# Minibinder design against the PTS system fructose IIA component

The binder covered a surface of helices and loops on the PTS system fructose IIA component of Thomasclavelia ramosa. Leucine, isoleucine and methionine side chains offered nonpolar contacts, while charged loop residues and an acidic C-terminal tail offered polar ones.

Target sequence: MLNIVLLSHGHLASGMKNTIELIAGRQDNLFTYDAYVDGNSDIKAFLLDFLKIHLNEKVIVITDFLGGSVNNDAIECKNNYDFYLITGMNVLLVLNLVLKYCNSELDSVIRESIQESQKMILSLDHSYEIENEEF

Starting minibinder, 90 residues: QLRFNFANWDPEEDAARYERQLRFHRWWRRQLRVLQRQARRARDDDEDSEEAARVEEAAEAMLRLVDLAEEIARRVLRRLRGEDDDEEEQ

Here is the predicted structure of the unmutated complex.
Amino acid sequence: MLNIVLLSHGHLASGMKNTIELIAGRQDNLFTYDAYVDGNSDIKAFLLDFLKIHLNEKVIVITDFLGGSVNNDAIECKNNYDFYLITGMNVLLVLNLVLKYCNSELDSVIRESIQESQKMILSLDHSYEIENEEF
Amino acid sequence: QLRFNFANWDPEEDAARYERQLRFHRWWRRQLRVLQRQARRARDDDEDSEEAARVEEAAEAMLRLVDLAEEIARRVLRRLRGEDDDEEEQ
Repeated sequence: MLNIVLLSHGHLASGMKNTIELIAGRQDNLFTYDAYVDGNSDIKAFLLDFLKIHLNEKVIVITDFLGGSVNNDAIECKNNYDFYLITGMNVLLVLNLVLKYCNSELDSVIRESIQESQKMILSLDHSYEIENEEF
Repeated sequence: QLRFNFANWDPEEDAARYERQLRFHRWWRRQLRVLQRQARRARDDDEDSEEAARVEEAAEAMLRLVDLAEEIARRVLRRLRGEDDDEEEQ
């Protein structure tokens, strides 16, 4: 079983899960921790407890950005547990991982998901016409 | 392939959510194809061809994700409606 854990300063992680579930439906293996809000102050304690419960499962941890306290705490947890760690949380990265996880080697799925998500950060300087129908 | 514990899902309410998602997927595919055609025309006309090529490539990648999301939603709906359980995919 594969589990995805989103860790962020503030409500980015829970907001991301909300967006993903609007697009792709209910995701029971997608977990979130919104640090420094709602009484959430101990990222390491949360993550170590999660990893202990899921010891025999594959876990991908995604942090908001490189070198912040959330990312640093996640890096320290690798001293105790084996898991995949990604930073630079964005919608397309999470969407790729949620949709593609089940039938590929996880190392290649992660690498491809990162590469695809990086291609989606674009400047749209050209004028494009939009179809009139709103969703 | 589906990794859901359906035991605490509401079949009627959750099926309605997935029906709305399928409508969103079809709408989203239409928008991406319009954008892709415009980017393709801009690239073929040699105007702003670098941006147009990146937009066309991005739209293609997004269309693949929309197709996958739609496939999963249809399989979830079949499961929630009790349809075709004998041929459920891993």

The binder's N-terminal loop and helix 1 met the target between E21 and D28, and helix 1 also followed the tail from Y128 to F135. Helix 2 lay across target residues from L92 to K100 and from K119 to Y128.

All structures and binding outcomes here were predicted, and none was measured. Each candidate was made from, and compared with, the best design at that point, called the template. Mutated positions always belong to the binder.

## 1. Positions 38, 62 and 65

Q to N at position 38 in helix 1, with M to I at 62 and L to N at 65 in helix 2, underperformed in silico. The original residues had contacted target Y128 and E129, L92 and M120, and N96 and L99, respectively. The candidate could not be placed reliably on the target, and no single mutation could be blamed. The starting design remained the template.

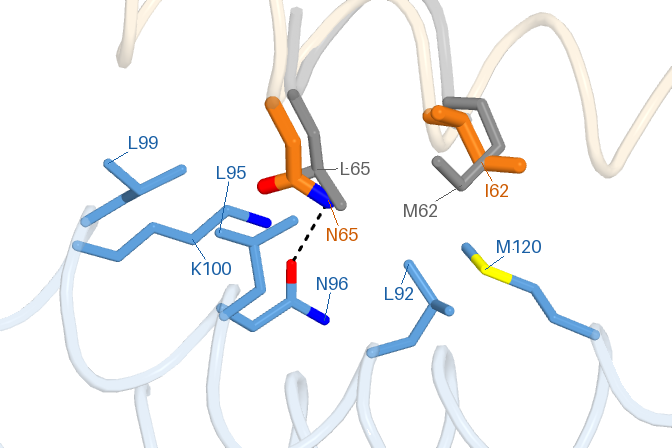
L to N at position 65 and M to I at 62 near target L92, N96, L99 and M120, with old side chains gray, new ones orange and target residues blue. Throughout, dashed lines are the polar contacts of just the one model drawn; some don't hold up in repeat predictions, and the text doesn't count them.

## 2. Position 61

With A to I at position 61 in helix 2, predicted affinity was higher. Alanine had hardly reached target E116 and M120, whereas isoleucine rested against both and against K119. The larger nonpolar side chain probably filled spare room, outweighing a lost hydrogen bond between binder E51 and target Y128. This candidate became the template.

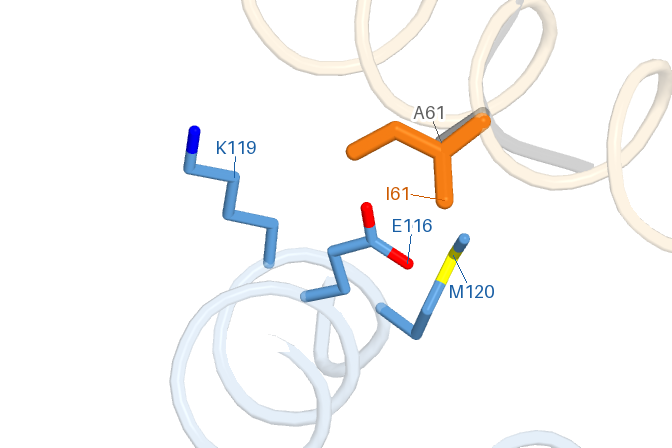
A to I at position 61, with target E116, K119 and M120.

## 3. Position 54

R to F at position 54 in helix 2 was inferior by the score and was dropped. Both side chains only grazed target L122, so the ring added no packing. Farther along the helix, binder I72 lost contact with target L99.

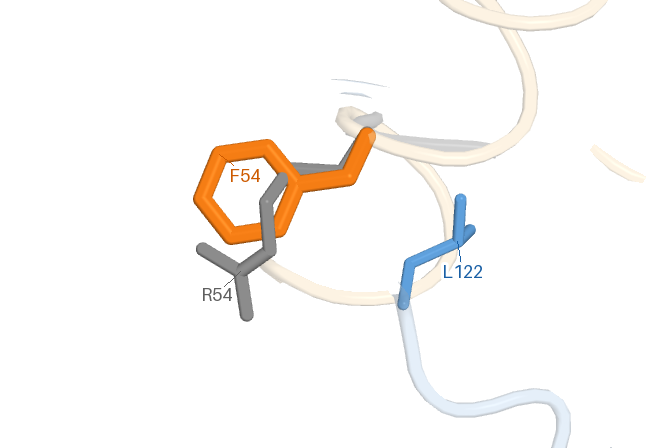
R to F at position 54, beside target L122.

## 4. Position 21

Q to S at position 21 in helix 1 came out ahead in the prediction and was carried forward. Glutamine had hydrogen-bonded to the backbone of target E21 and G25; serine bonded to that of I23 and sat against A24.

The shorter side chain may have let the helix settle closer, since binder Y18 and R20 gained packing with target R26 and L22, respectively. At target I23, binder H25 traded a hydrogen bond for packing, and binder W28 lost contact.

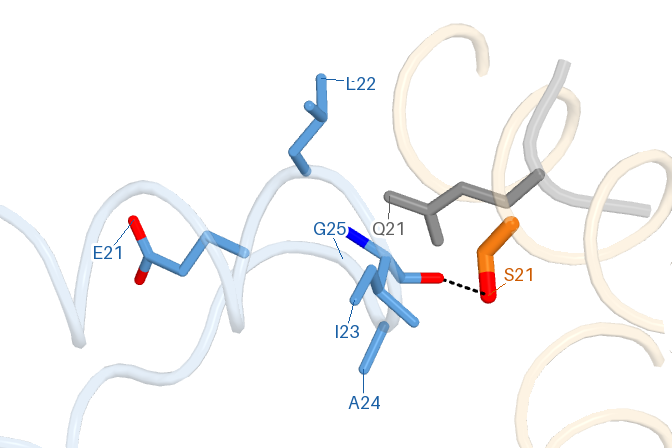
Q to S at position 21, with target E21 through G25.

## 5. Position 3

The predicted effect of R to E at position 3, in the N-terminal loop, was negative. Arginine had hydrogen-bonded to target Q27 and the V98 backbone while leaning on Y101. Glutamate, shorter and unable to donate such bonds, kept only a faint contact with Y101. The template retained arginine.

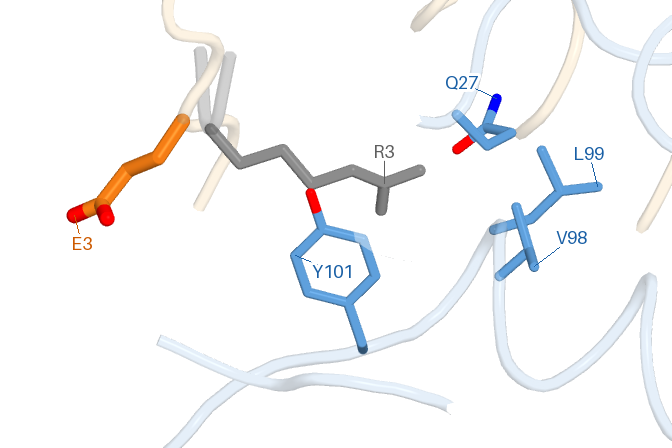
R to E at position 3, with target Q27, V98 and Y101.

## 6. Position 10

D to Y at position 10, in the same loop, fell far behind in the prediction and was discarded. Aspartate had only brushed target R26, and tyrosine found no lasting partner. Despite new contacts from helix 1, binder W9 lost target R26 and D28, and binder R3 lost its packing with target Y101. Aspartate may have supported the loop's shape.

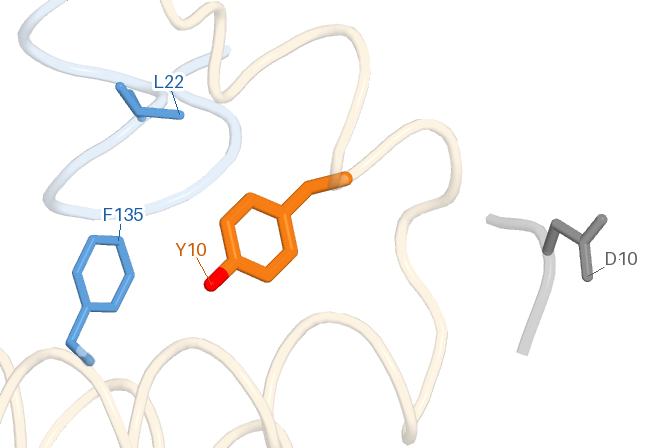
D to Y at position 10, with the old binder overlaid on the new pose and target L22 and F135 drawn.

## 7. Position 34

V to F at position 34 in helix 1 left predicted affinity about the same and was not adopted. Valine had scarcely met target E131, while the ring lay along E129, I130 and E131. Packing lost between binder W27 and target E133, and between binder L65 and target L95, may have offset the gain.

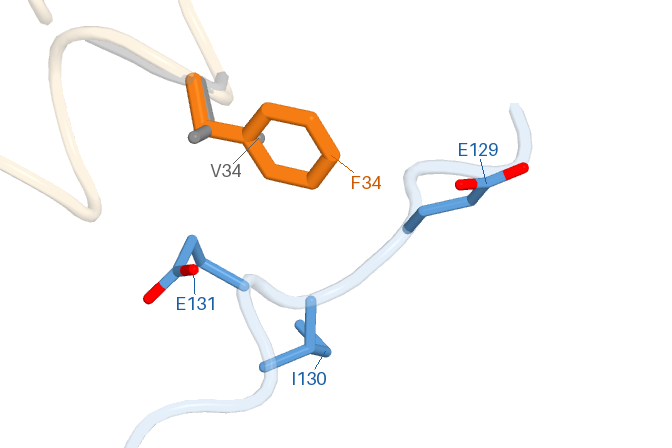
V to F at position 34, with target E129, I130 and E131.

## 8. Position 9

For W to Y at position 9, in the N-terminal loop, predicted affinity was much lower. Tyrosine still lay against target R26 but lacked tryptophan's hydrogen bond to D28, and binder R3, R20 and S21 also lost packing. The indole's shape and NH donor probably helped anchor this region. Tryptophan stayed.

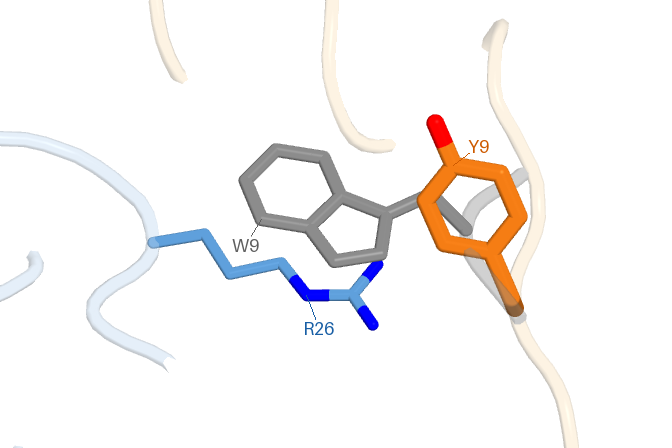
W to Y at position 9 near target R26, with the old binder overlaid on the new pose.

## 9. Position 47

E to N at position 47, in the loop between the helices, was level by the score. Glutamate had made a glancing contact with target H126, and asparagine made no persistent one, suggesting that little depended on it. The template was unchanged.

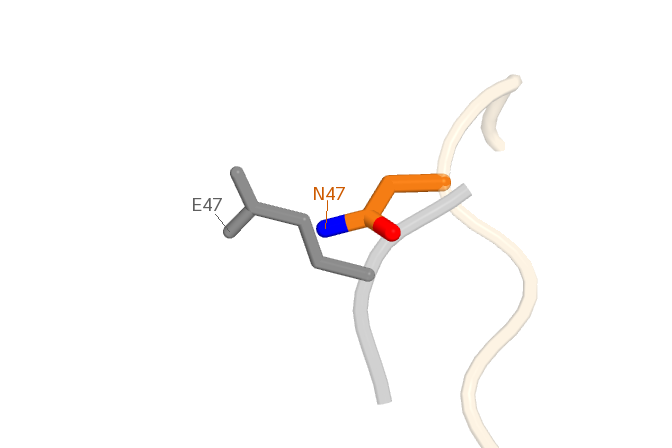
E to N at position 47, with no target residue near enough to draw.

## 10. Position 24

F to N at position 24 in helix 1 underperformed in silico and was set aside. The ring had nestled against target I23 and F135, whereas asparagine merely skimmed L22. A small polar group probably could not replace that hydrophobic surface, and nearby binder R20, S21 and H25 lost packing too.

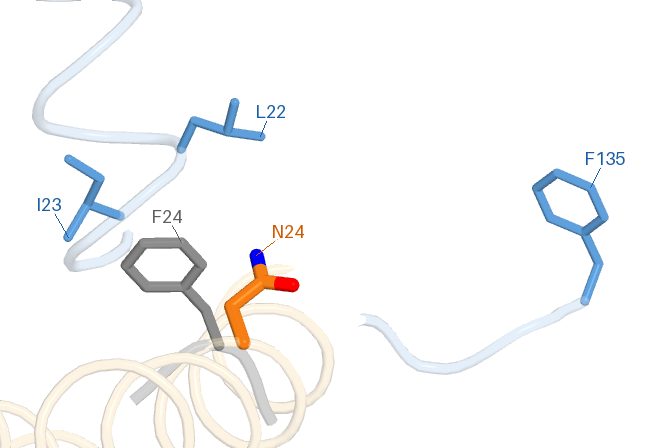
F to N at position 24, with target L22, I23 and F135.

## 11. Position 57

The candidate carrying E to W at position 57, in helix 2, came out behind in the prediction. Tryptophan spread over target E116, K119 and M120 but gave up glutamate's salt bridge to K119. The charge pair appeared to be worth more than broader packing, although contacts also shifted in helix 1. Glutamate was retained.

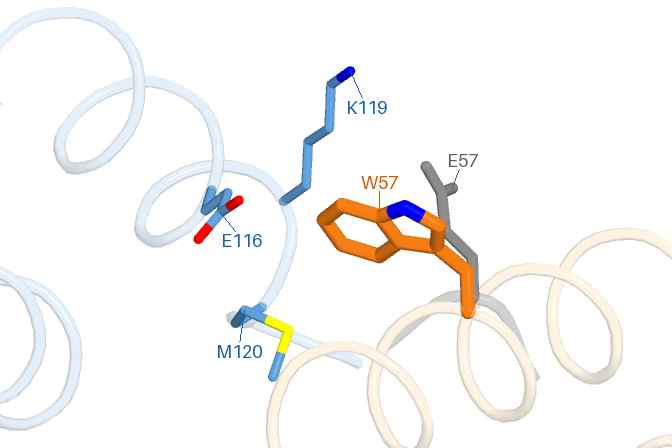
E to W at position 57, with target E116, K119 and M120.

## 12. Positions 25, 52 and 62

H to L at position 25 in helix 1, with A to G at 52 and M to Q at 62 in helix 2, was superior by the score. All three entered the template.

Leucine touched target I23 less than histidine had, glycine lost alanine's marginal contact with target Y128, and glutamine lay against target L92 and M120 as methionine had. Binder S21 shifted its backbone hydrogen bonding from target I23 to L22 and G25. These changes did not clearly explain the gain, and no mutation could be credited alone.

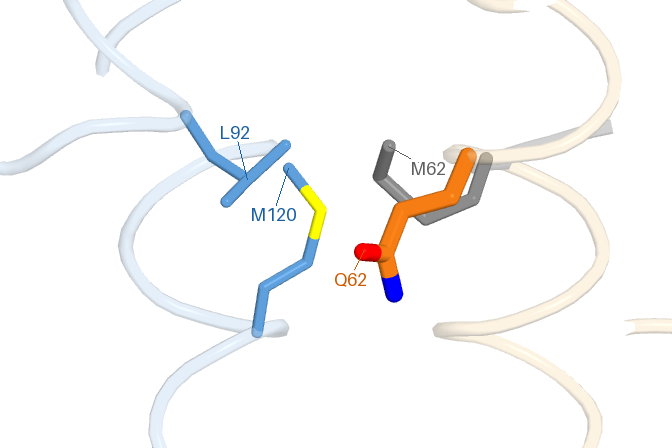
M to Q at position 62, with target L92 and M120.

## 13. Position 17

The predicted effect of R to E at position 17, in helix 1, was neutral, so arginine stayed. It had sat near the positive target R26. Glutamate contacted target G25 and R26 but approached the negative E21, perhaps exchanging one repulsion for another.

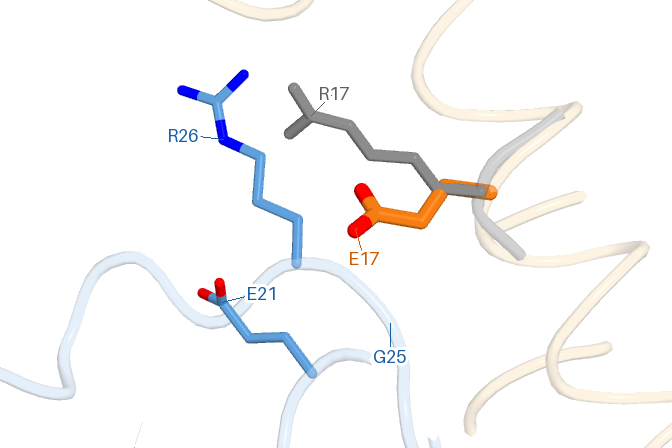
R to E at position 17, with target E21, G25 and R26.

## 14. Position 9

W to Y at position 9, now made on the updated template, was inferior by the score and was dropped. The loop residue again kept its packing with target R26 and lost the bond to D28, while binder R3 again came away from target Y101. The repetition supported a specific role for tryptophan.

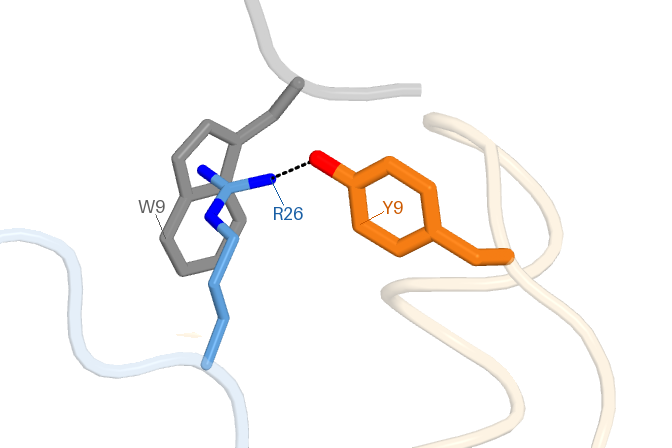
W to Y at position 9 beside target R26, with the old binder superimposed on the new pose.

## 15. Position 38

Q to E at position 38 in helix 1 roughly tied in silico and was not kept. Both residues rested against target Y128 and E129 and hydrogen-bonded to the E129 backbone. Their shared length and shape seemed to matter more than charge.

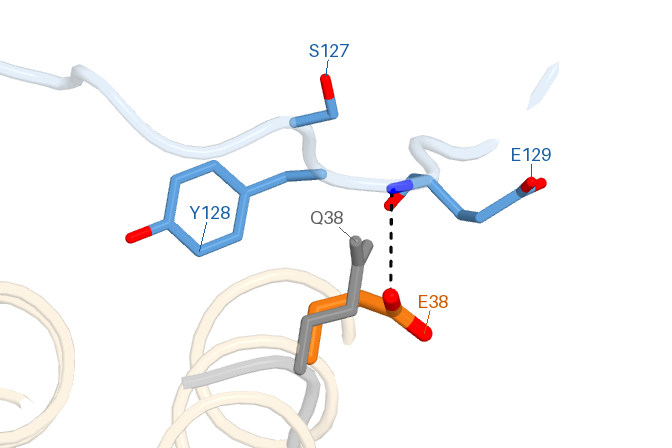
Q to E at position 38, with target S127, Y128 and E129.

## 16. Position 49

S to Y at position 49, between the helices, made no clear difference to the prediction, and the template stood. Serine had lightly touched target H126, while tyrosine had no consistent partner. Binder A42 and D48 gained contacts with target H126, without evident benefit.

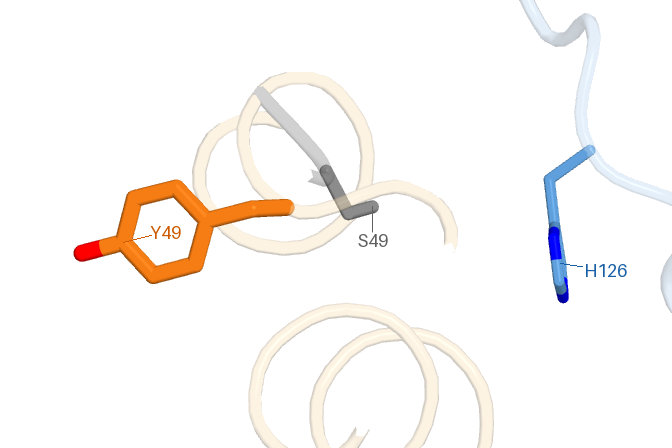
S to Y at position 49, near target H126.

## 17. Positions 5, 30 and 57

Combining N to Q at position 5, R to K at 30 and E to K at 57 had a strongly negative predicted effect, and none was kept. Loop position 5 lost a slight contact with target D28, while K30 in helix 1 preserved the salt bridge to target E133.

In helix 2, K57 replaced the salt bridge to target K119 with neighbouring positive charges. That repulsion was a plausible cause, but it was not isolated, and binder W9 also lost its bond to target D28.

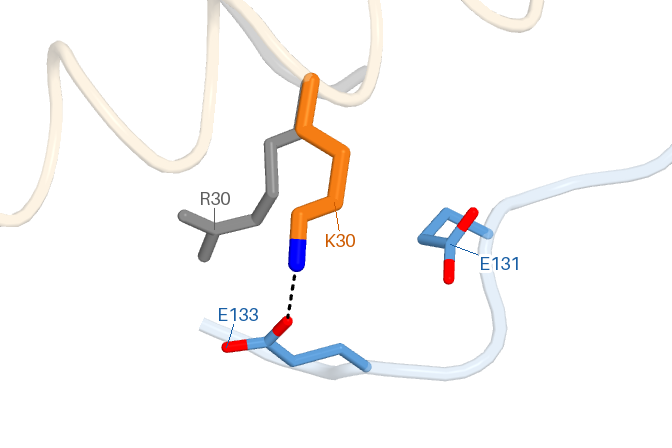
R to K at position 30, with target E131 and E133.

## 18. Positions 30, 38 and 69

R to L at position 30 and Q to E at 38 in helix 1, with A to S at 69 in helix 2, came out about even in the prediction. Leucine forfeited the salt bridge to target E133, glutamate kept glutamine's contacts despite the like charge of target E129, and serine still met target L99. New packing with target H126, I130 and E131 may have compensated. The template was unchanged.

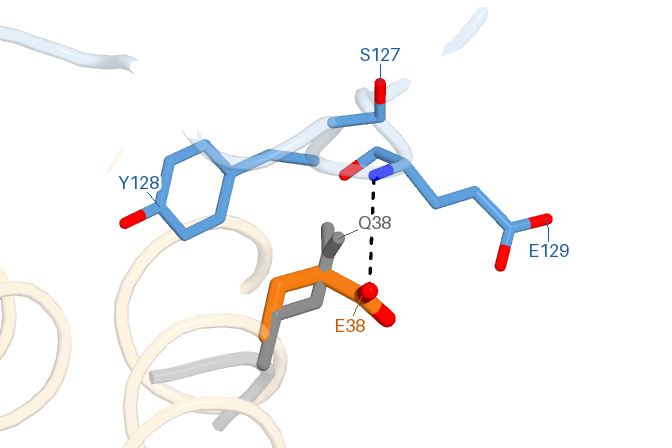
Q to E at position 38, alongside target S127, Y128 and E129.

## 19. Position 4

After F to I at position 4, in the N-terminal loop, predicted affinity was essentially unchanged, and phenylalanine stayed. Its contact with target R26 and Q27 had been tenuous, so isoleucine's failure to maintain it apparently cost little.

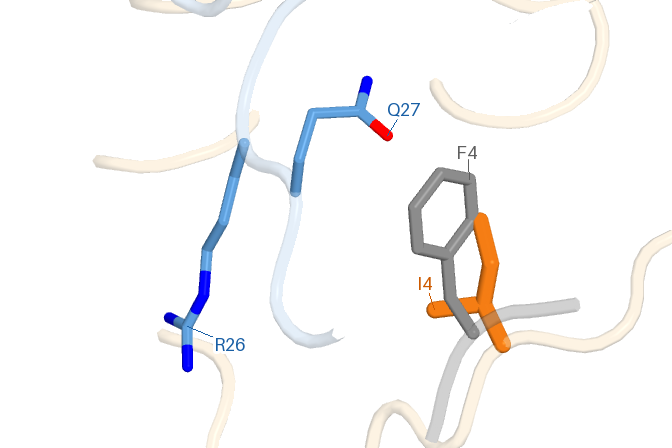
F to I at position 4, with target R26 and Q27.

## The final design

Candidate 12 was the overall best, far ahead of the start in the prediction and with a confidently modelled interface. It carried Q to S at position 21, H to L at 25, A to G at 52, A to I at 61 and M to Q at 62.

Final sequence: QLRFNFANWDPEEDAARYERSLRFLRWWRRQLRVLQRQARRARDDDEDSEEGARVEEAAEIQLRLVDLAEEIARRVLRRLRGEDDDEEEQ

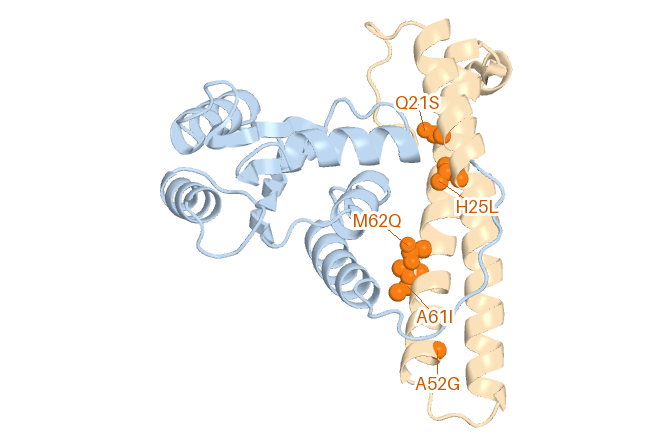
The whole final complex, with the target pale blue, the binder pale orange and side chains that differ from the start as orange spheres.

## What the target wanted from a binder

In the N-terminal loop, the predictions favored a long, hydrogen-bonding arginine at position 3 near target Y101, and tryptophan at 9 for target R26 and D28. They also preferred aspartate to tyrosine at 10, despite its minimal direct contact.

In helix 1, they favored a small hydrogen-bonding residue at 21 against the target backbone and a hydrophobic ring at 24 against target I23 and F135. Position 38 accepted glutamine or glutamate. In helix 2, they favored an acid at 57 opposite target K119 and a branched nonpolar residue at 61 beside target M120. Binder L25, G52 and Q62 were supported only as a set.

Binder D14, Y18, W27 and E51 supplied further polar contacts, and L65, L68 and I72 covered target L99, though none was mutated alone.

The predictions argued against disturbing positions 3, 9 and 10, placing a small polar residue at 24, or removing the acid at 57. New aromatic bulk at 34, 49 or 54 brought no predicted gain, even where it widened the contact.